Designing a minibinder for an acidic, helical surface of a Clostridium DUF2004 protein

The site on this DUF2004 domain-containing protein from Clostridium is mostly helical and crowded with aspartates and glutamates, with small patches of alanine and valine between them. A binder has to cover those nonpolar patches while accommodating carboxylates that are otherwise well solvated by water. The structures here are computer models, and every effect on binding is a prediction drawn from them rather than a measurement.

Target sequence: MKKDMILSVLEAEGLSEFDEIEYKKDFLVVDSYYVFDKAEIEAAISFANDNYKAEKDDTWYEEYYFPYLYDIAGDNIQEVLEELSEDEGVNAQLTICEMDIRSSDRCELLIVVSNNDFDMDKVLEDIEK

Starting binder, 76 residues: RRYAALSAADASSEERKTRYKALARRIARHVELINKFAYRPKDGDGGARLDPDAYAAMIGELEELIAQLEELAAQQ

Backbone model:
């Protein structure tokens, strides 16, 4: 498995602040951030305002703004992982960590890549002591 | 200098291909974002379908991405 190439591809797609988590042989487990650009943020704001007419509060963020952004980040990176899996013959999955209002322009992703099949839930359980 | 002189020509070529592909993908995604957003149906009255400020931001970002792609292509 070519870890450096995989990280380079992910970085080119906009992920940053990589923190590799040691797990098992033949695994790459990396924590990273997807930083949204102005177009993505403005789209999410407009979506939330269209669907929630009350004063911007926790519901505006949690029910509309954040889920919209999760879809953007997830769709974008999932497409990259699917292509990487085909090209390199690996299995790759991601999970999106919940955003915080104090960091509303980025979301944290955990990405797991392995030559072997794996259960994402088990990996997450194993690395969270 | 970024120890980046790692066989600078080779690294630059592969890095440029990776960046070009990522930019092209991001441009395609932003086109989809604009189309999806501009064509959003509404319940009731026909108020603003697309916030003009949001639309301008989306177009501006798309133009910036295209400019980056063109600049990358010109670095030959």
């Amino acid at each position: 498995m070519k870890k450096d190439m995989i990280l380079s591809v992910l970085e080119a797609e906009g992920l940053s602040e990589f923190d590799e988590i040691e797990y098992k042989k033949d695994f790459l487990v990396v924590d990273s951030y997807y930083v949204f650009d102005k177009a993505e943020i403005e789209a999410a704001i407009s979506f939330a305002n269209d669907n929630y007419k009350a004063e911007k509060d926790d519901t505006w963020y949690e029910e509309y703004y954040f889920p919209y952004l999760y879809d953007i980040a997830g769709d974008n990176i999932q497409e990259v992982l699917e292509e990487l899996s085909e090209d390199e013959g690996v299995n790759a999955q991601l999970t999106i960590c919940e955003m915080d209002i104090r960091s509303s322009d980025r979301c944290e992703l955990l990405i797991v890549v392995s030559n072997n099949d794996f259960d994402m839930d088990k990996v997450l359980e194993d690395i969270e002591k | 200098r970024r120890y980046a002189a790692l066989s600078a020509a080779d690294a630059s070529s592969e890095e440029r291909k990776t960046r070009y592909k990522a930019l092209a993908r991001r441009i395609a995604r932003h086109v989809e974002l604009i189309n999806k957003f501009a064509y959003r149906p509404k319940d009731g009255d026909g108020g603003a379908r697309l916030d003009p400020d949001a639309y301008a931001a989306m177009i501006g970002e798309l133009e910036e991405l295209i400019a980056q792609l063109e600049e990358l292509a010109a670095q030959q």

The binder lays two helices on the site. On the first, Lys21, Arg25, Arg26 and Arg29 form salt bridges with target carboxylates, His30 hydrogen-bonds to the target's Asp37, and Thr18, Ala22, Leu33 and Phe37 provide packing. The second helix brings Ala54, Ala57, Met58 and Glu61 against the target's stretch from Asp37 to Ala43. Every edit is made in the binder, and each trial is compared with the reference, the best design so far.

Trial 1 changes arginine 2 to asparagine and is predicted to be neutral. The position lies in a loop at the binder's N-terminus, where neither side chain makes a lasting contact with the target. The starting design remains the reference.

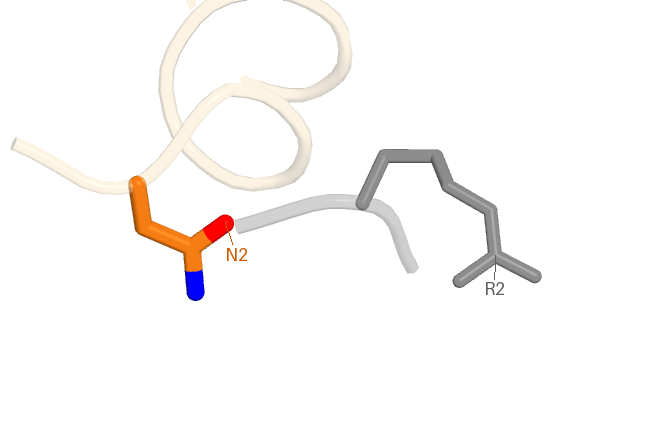
Arginine 2 to asparagine, with the old binder laid onto the new pose and no target residue near enough to draw; close-ups show the old side chain in gray, the new one in orange and target residues in blue. Here and below, any dashes link polar atoms that lie close in one sampled model; the description keeps to bonds found in a majority of the models.

Trial 2, aspartate 51 to arginine, is predicted to destabilize the complex. Asp51 sits in the loop before the second helix and only grazes the target's Ser46, and with arginine there the binder cannot be placed reliably. So light a contact hardly explains the loss. An aspartate just before a helix often caps it, so the cost may lie in the binder's own structure. The edit is dropped.

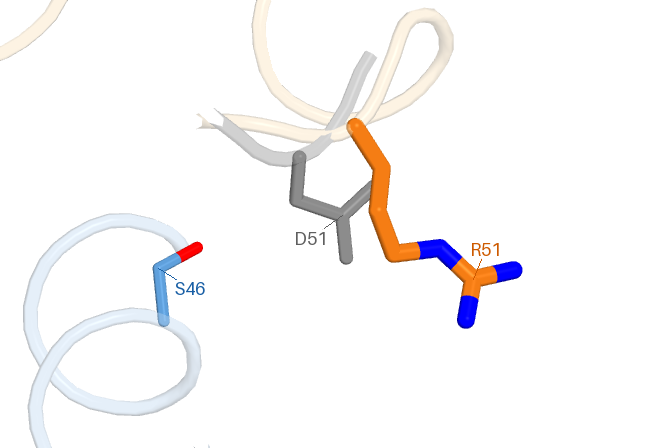
Aspartate 51 to arginine, shown with the target's Ser46.

Trial 3 combines threonine 18 to isoleucine with glycine 44 to aspartate, and the pair is predicted to be beneficial. Both are in the first helix. Ile18 rests on the target's Val9 as threonine did, plausibly offering a better nonpolar match, while position 44 has no persistent target contact before or after. Elsewhere, the binder's Phe37 comes off the target's Ala43. Replacing glycine could also steady the helix, so the credit cannot be assigned. Both edits enter the reference.

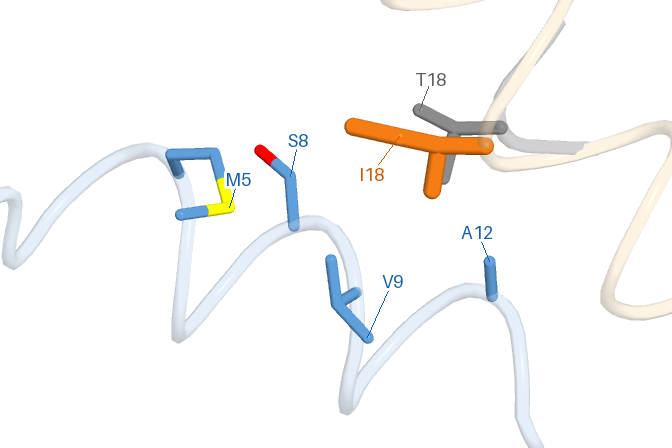
Threonine 18 to isoleucine, with the target's Met5, Ser8, Val9 and Ala12.

In trial 4, arginine 26 to lysine makes no appreciable difference to the prediction. Lysine preserves this first-helix position's salt bridge with the target's Asp37, and the binder's Phe37 regains its packing on the target's Ala43. Either positive side chain appears to serve, and the reference keeps arginine.

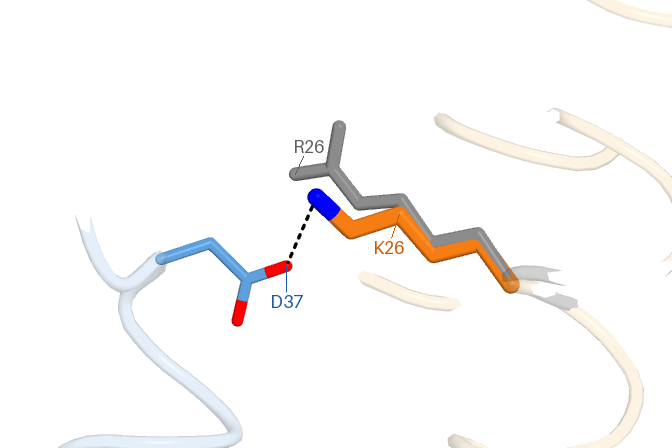
Arginine 26 to lysine, beside the target's Asp37.

Trial 5 makes two edits, arginine 49 to serine and alanine 54 to methionine, which together are predicted to be deleterious. Serine gives up the loop arginine's marginal contact with the target's Asp50, and methionine lies on the target's Glu42 as alanine did. The neighbors rearrange: the binder's Glu61 gains hydrogen bonds to the backbone of target Lys38 and Ala39 and shifts its packing from Ala39 to Lys38, while the binder's His30 stops packing on target Glu40. The larger methionine may disturb how the second helix sits, but the serine could also be responsible. Neither is kept.

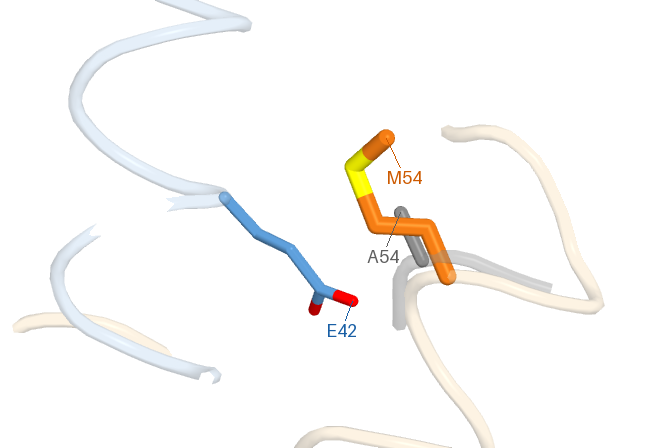
Alanine 54 to methionine, with the target's Glu42.

Trial 6 lengthens aspartate 43 to glutamate, with a neutral predicted effect. Late in the first helix, the aspartate forms a salt bridge with the target's Lys53 but also lies near the like charge of the target's Asp50. Glutamate engages neither, so an attraction and a repulsion may be lost together. The binder's Ile18 adds packing on the target's Ser8, but the reference stands.

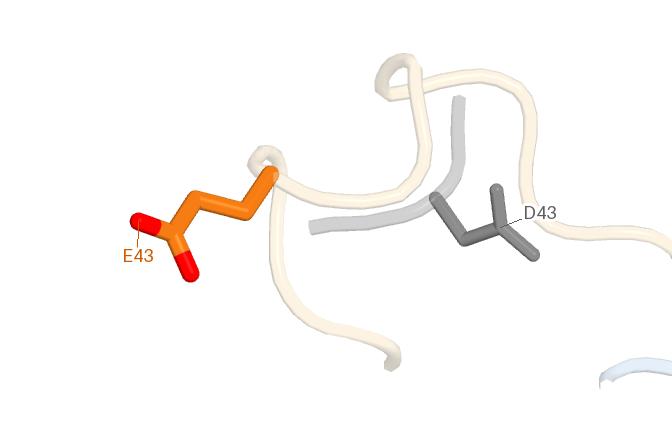
Aspartate 43 to glutamate, with the old binder superposed on the new pose and no target residue close enough to draw.

Proline 41 to glutamine, in trial 7, is predicted to leave the complex about as stable as before. The proline, in the first helix, has no regular partner on the target, whereas glutamine hydrogen-bonds to the target's Ser46 and Asp50. Such bonds may do little more than replace those made with water. The edit is not adopted here.

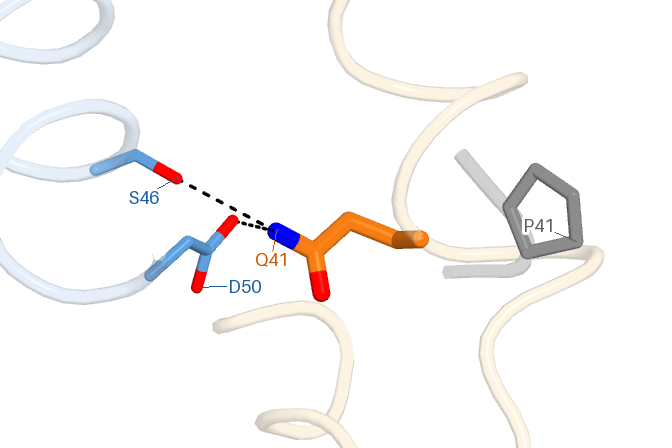
Proline 41 to glutamine, with the target's Ser46 and Asp50.

Trial 8 pairs glutamate 14 to arginine with arginine 25 to glutamate and is predicted to destabilize the complex severely. The variant has no dependable bound pose. Glu14 has no sustained target contact in the reference, but Arg25 packs on the target's Glu13 and Val80 and forms salt bridges with its Glu13, Glu79 and Glu83. Putting a carboxylate into that cluster would turn attraction into repulsion, which makes it the likelier cause, although it is not tested alone. Both edits are discarded.

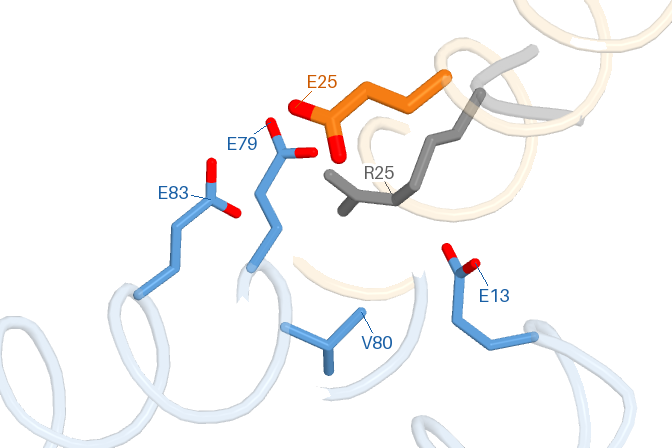
Arginine 25 to glutamate, with the target's Glu13, Glu79, Val80 and Glu83.

For trial 9, arginine 29 to serine, the prediction is essentially unchanged. Serine retains a hydrogen bond to the target's Asn76 but loses the arginine's packing on that residue and its salt bridge with the target's Glu79. That bridge seems dispensable in this setting, although it is just one helical turn from the binder's Arg25. The reference retains Arg29.

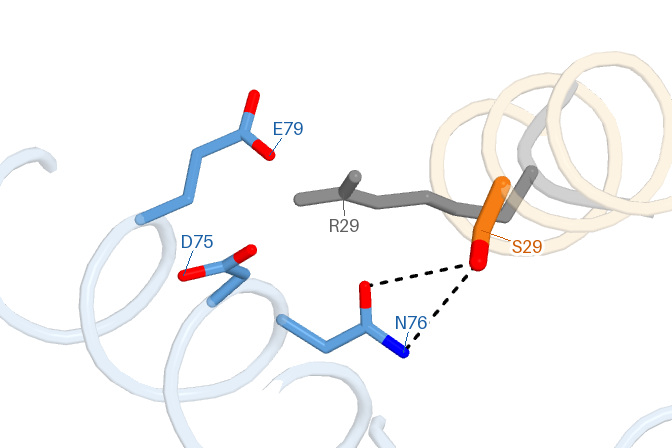
Arginine 29 to serine, with the target's Asp75, Asn76 and Glu79.

Trial 10 changes glutamate 61 to valine and is predicted to stabilize the complex. The glutamate, on the second helix, packs against the target's Asp37 and Ala39, bringing two negative charges close together. Valine packs on the target's Lys38 and Ala39 without that conflict. The likely gain is relief from repulsion, along with a nonpolar surface suited to an alanine and the aliphatic part of a lysine. Val61 joins the reference.

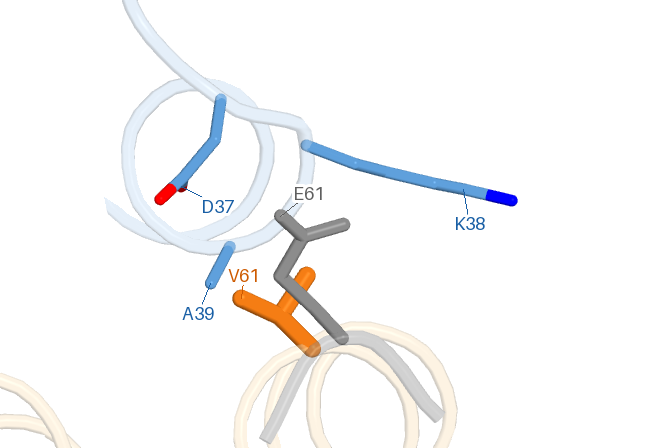
Glutamate 61 to valine, with the target's Asp37, Lys38 and Ala39.

Trial 11, alanine 57 to proline, is predicted to be deleterious. Both residues pack on the target's Lys38, so the contacts do not account for the difference. Proline lacks the backbone NH needed for helical hydrogen bonding and may distort the second helix where it meets the target. Alanine stays.

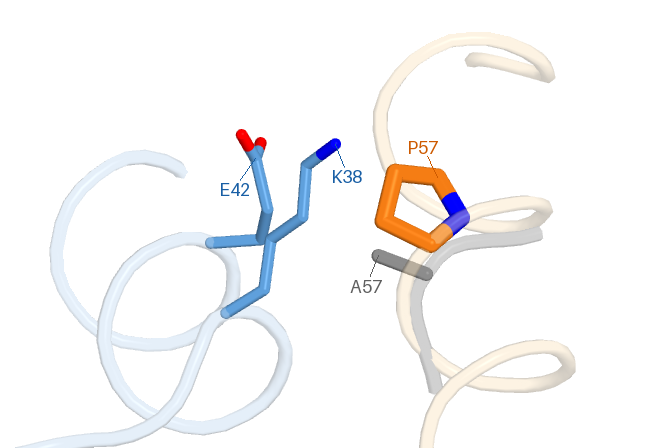
Alanine 57 to proline, with the target's Lys38 and Glu42.

Trial 12 returns to proline 41 to glutamine, now alongside Val61, and this time it is predicted to be beneficial. Where proline makes no lasting contact, glutamine merely brushes the target's Ser46 and Asp50, less engagement than in trial 7. The contacts therefore offer no explanation. Removing a helical proline might help, but the earlier neutral result suggests that any benefit depends on context or on variation between predictions. Gln41 is carried forward.

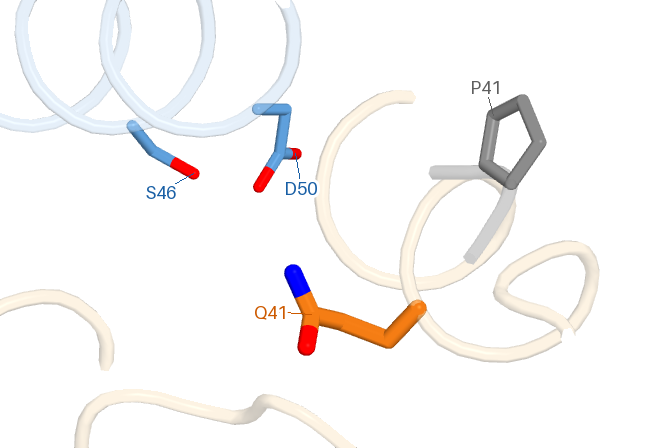
Proline 41 to glutamine, with the target's Ser46 and Asp50 and the old binder laid onto the new pose.

Trial 13 brings together alanine 8 to proline, alanine 24 to arginine, lysine 36 to glutamate and aspartate 53 to arginine, a set predicted to stabilize the complex. None of the old residues contacts the target consistently, nor do Pro8 in the N-terminal loop and Arg24 in the first helix. Glu36 just reaches the target's Tyr68, and the binder's Leu33 loses its packing on target Glu40. The clearest addition is Arg53, on the second helix, which packs on the target's Glu42 and forms a salt bridge with it. That charge pairing is a plausible source of the gain, though no variant isolates it. All four edits pass into the reference.

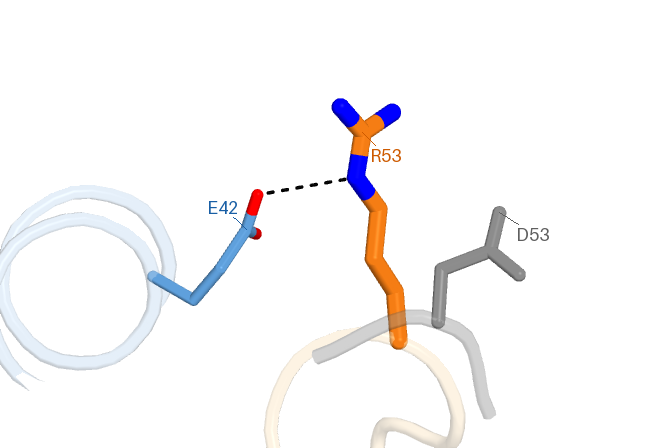
Aspartate 53 to arginine, beside the target's Glu42.

Trial 14 repeats aspartate 51 to arginine on the updated reference and is predicted to be deleterious again. This time there is a pose to inspect: arginine skims the target's Ser46 just as aspartate does, finds no salt bridge, and the binder's Ala54 loses its packing on target Glu42. Both trials at this position fit the idea that Asp51 helps organize the start of the second helix. It is retained.

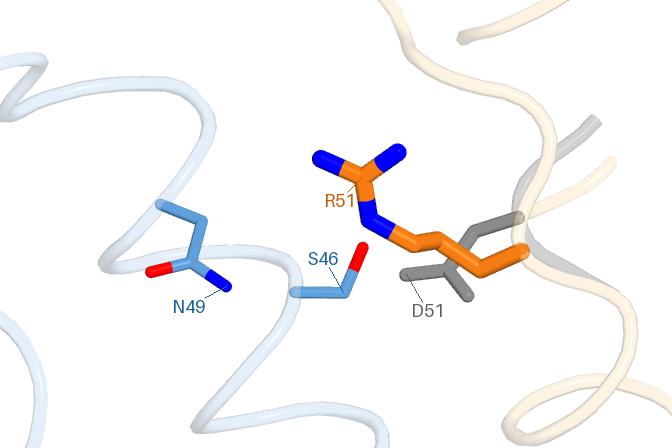
Aspartate 51 to arginine, with the target's Ser46 and Asn49.

In trial 15, glutamate 15 to glutamine, alanine 22 to histidine, arginine 25 to glutamate and leucine 33 to tryptophan are together predicted to be strongly destabilizing. No credible pose emerges, so only the old contacts can guide us. Glu15 has just a glancing contact with the target's Ser8, but Ala22 fits against target Ala12 and Glu13, and Leu33 against target Ala39 and Ala43, where bulky rings could crowd the interface. The charge reversal at position 25 is shared with trial 8 and might suffice by itself, so the rings cannot be judged separately. The whole set is rejected.

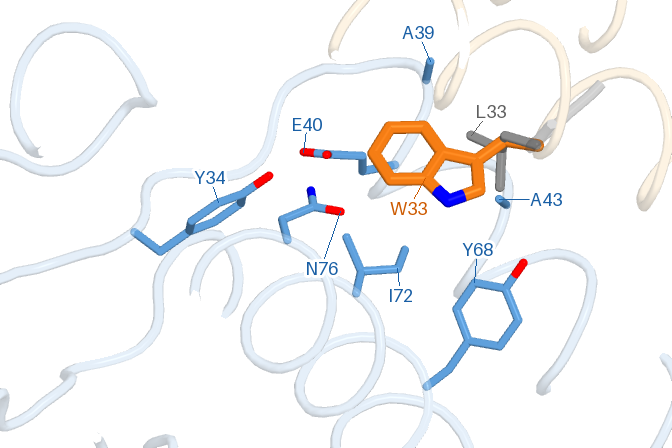
Leucine 33 to tryptophan, with the variant laid onto the earlier design's pose among the target's Tyr34, Ala39, Glu40, Ala43, Tyr68, Ile72 and Asn76.

Trial 16, alanine 57 to valine, is predicted to be neutral. Valine packs on the target's Lys38 and Glu42 as alanine does. Nearby, the binder's His30, Leu33 and Met58 gain packing on target Asp37, Glu40 and Glu42 respectively, while its Arg53 stops packing on Glu42. Since a little extra bulk is tolerated, proline's cost here more probably comes from its backbone. The reference keeps alanine.

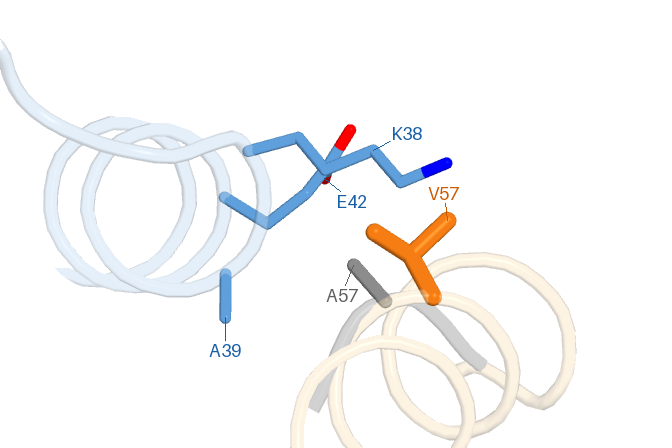
Alanine 57 to valine, with the target's Lys38, Ala39 and Glu42.

Trial 17 couples serine 13 to arginine with leucine 50 to valine, and predicted stability hardly moves. Neither position, one early in the first helix and one in the connecting loop, engages the target before or after. An added positive charge with no partner seems to offer little, even against this acidic protein. Neither edit is taken up.

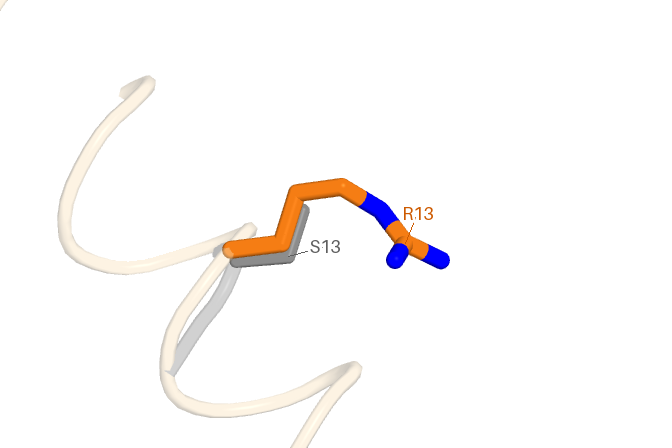
Serine 13 to arginine, with no target residue near enough to be drawn.

Trial 18 makes the edits arginine 19 to glutamate, lysine 21 to alanine, asparagine 35 to alanine and alanine 73 to glutamate, with a predicted net effect that is neutral. Position 19 stays in faint contact with the target's Ala12, and positions 35 and 73 remain out of the interface. Ala21 loses the lysine's salt bridge to target Glu83, and the binder's Arg29 loses its bridge to target Glu79. These pairings appear less important than those of the binder's Arg25, although the other edits could mask a cost. The reference is unchanged.

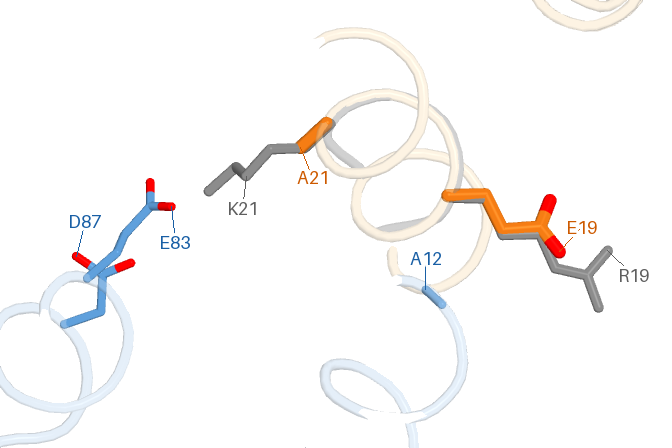
Lysine 21 to alanine and arginine 19 to glutamate, with the target's Ala12, Glu83 and Asp87.

Trial 19, leucine 50 to valine with glutamate 71 to aspartate, is also predicted to be neutral. These are conservative changes in the loop and the second helix, and neither position holds a contact with the target in either form. They are left out.

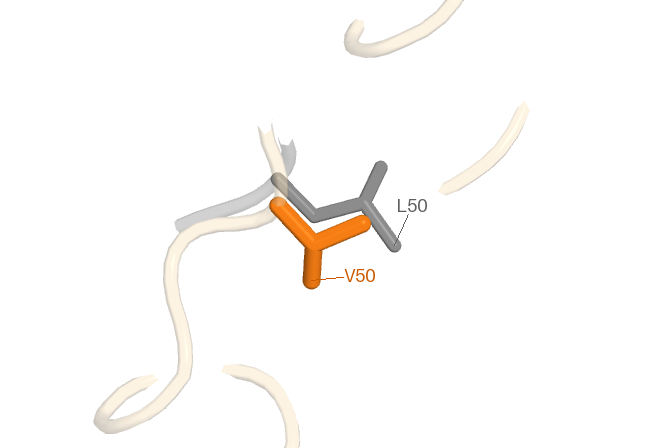
Leucine 50 to valine, with no target residue within drawing distance.

The best design overall is the reference established in trial 13, carrying Pro8, Ile18, Arg24, Glu36, Gln41, Asp44, Arg53 and Val61. It is predicted to form a far more stable complex than the starting binder, and its interface is modeled with confidence.

Final binder: RRYAALSPADASSEERKIRYKALRRRIARHVELINEFAYRQKDDDGGARLDPRAYAAMIGVLEELIAQLEELAAQQ

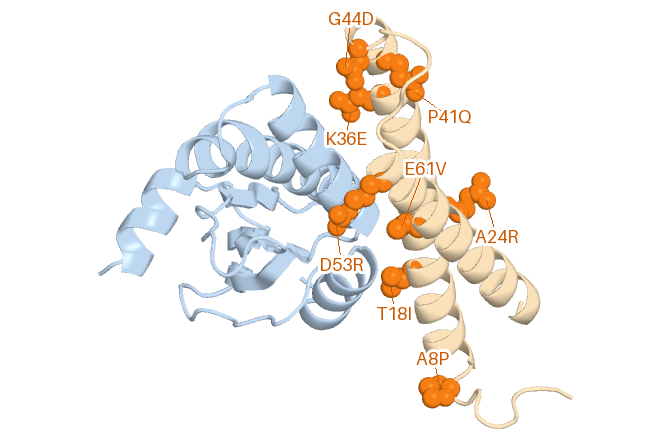
The whole final complex, with the target in pale blue, the binder in pale orange and side chains that differ from the start as orange spheres.

For this target, the predictions favor positive charges placed directly against carboxylates. The strongest case is the binder's Arg25, set among the target's Glu13, Glu79 and Glu83. Binder position 26 takes arginine or lysine opposite target Asp37, which also accepts a hydrogen bond from the binder's His30. In the final model, the binder's Arg53 pairs with target Glu42 and its Arg40 with target Asp50, though its Asp44 lies near that same negative charge. The salt bridges from the binder's Lys21 and Arg29 appear more expendable.

Between the charges, the models favor compact nonpolar side chains: Ile18 on the target's Ser8 and Val9, Ala22 on its Ala12 and Glu13, Leu33 and Met58 around its Ala43, alanine at 54 and alanine or valine at 57 by its Glu42, and Val61 by its Asp37 and Ala39. They argue against glutamate at binder positions 25 and 61, proline at 57 and arginine in place of Asp51. Extra bulk at binder positions 22, 33 and 54 deserves caution, though it appears only in combination with other edits.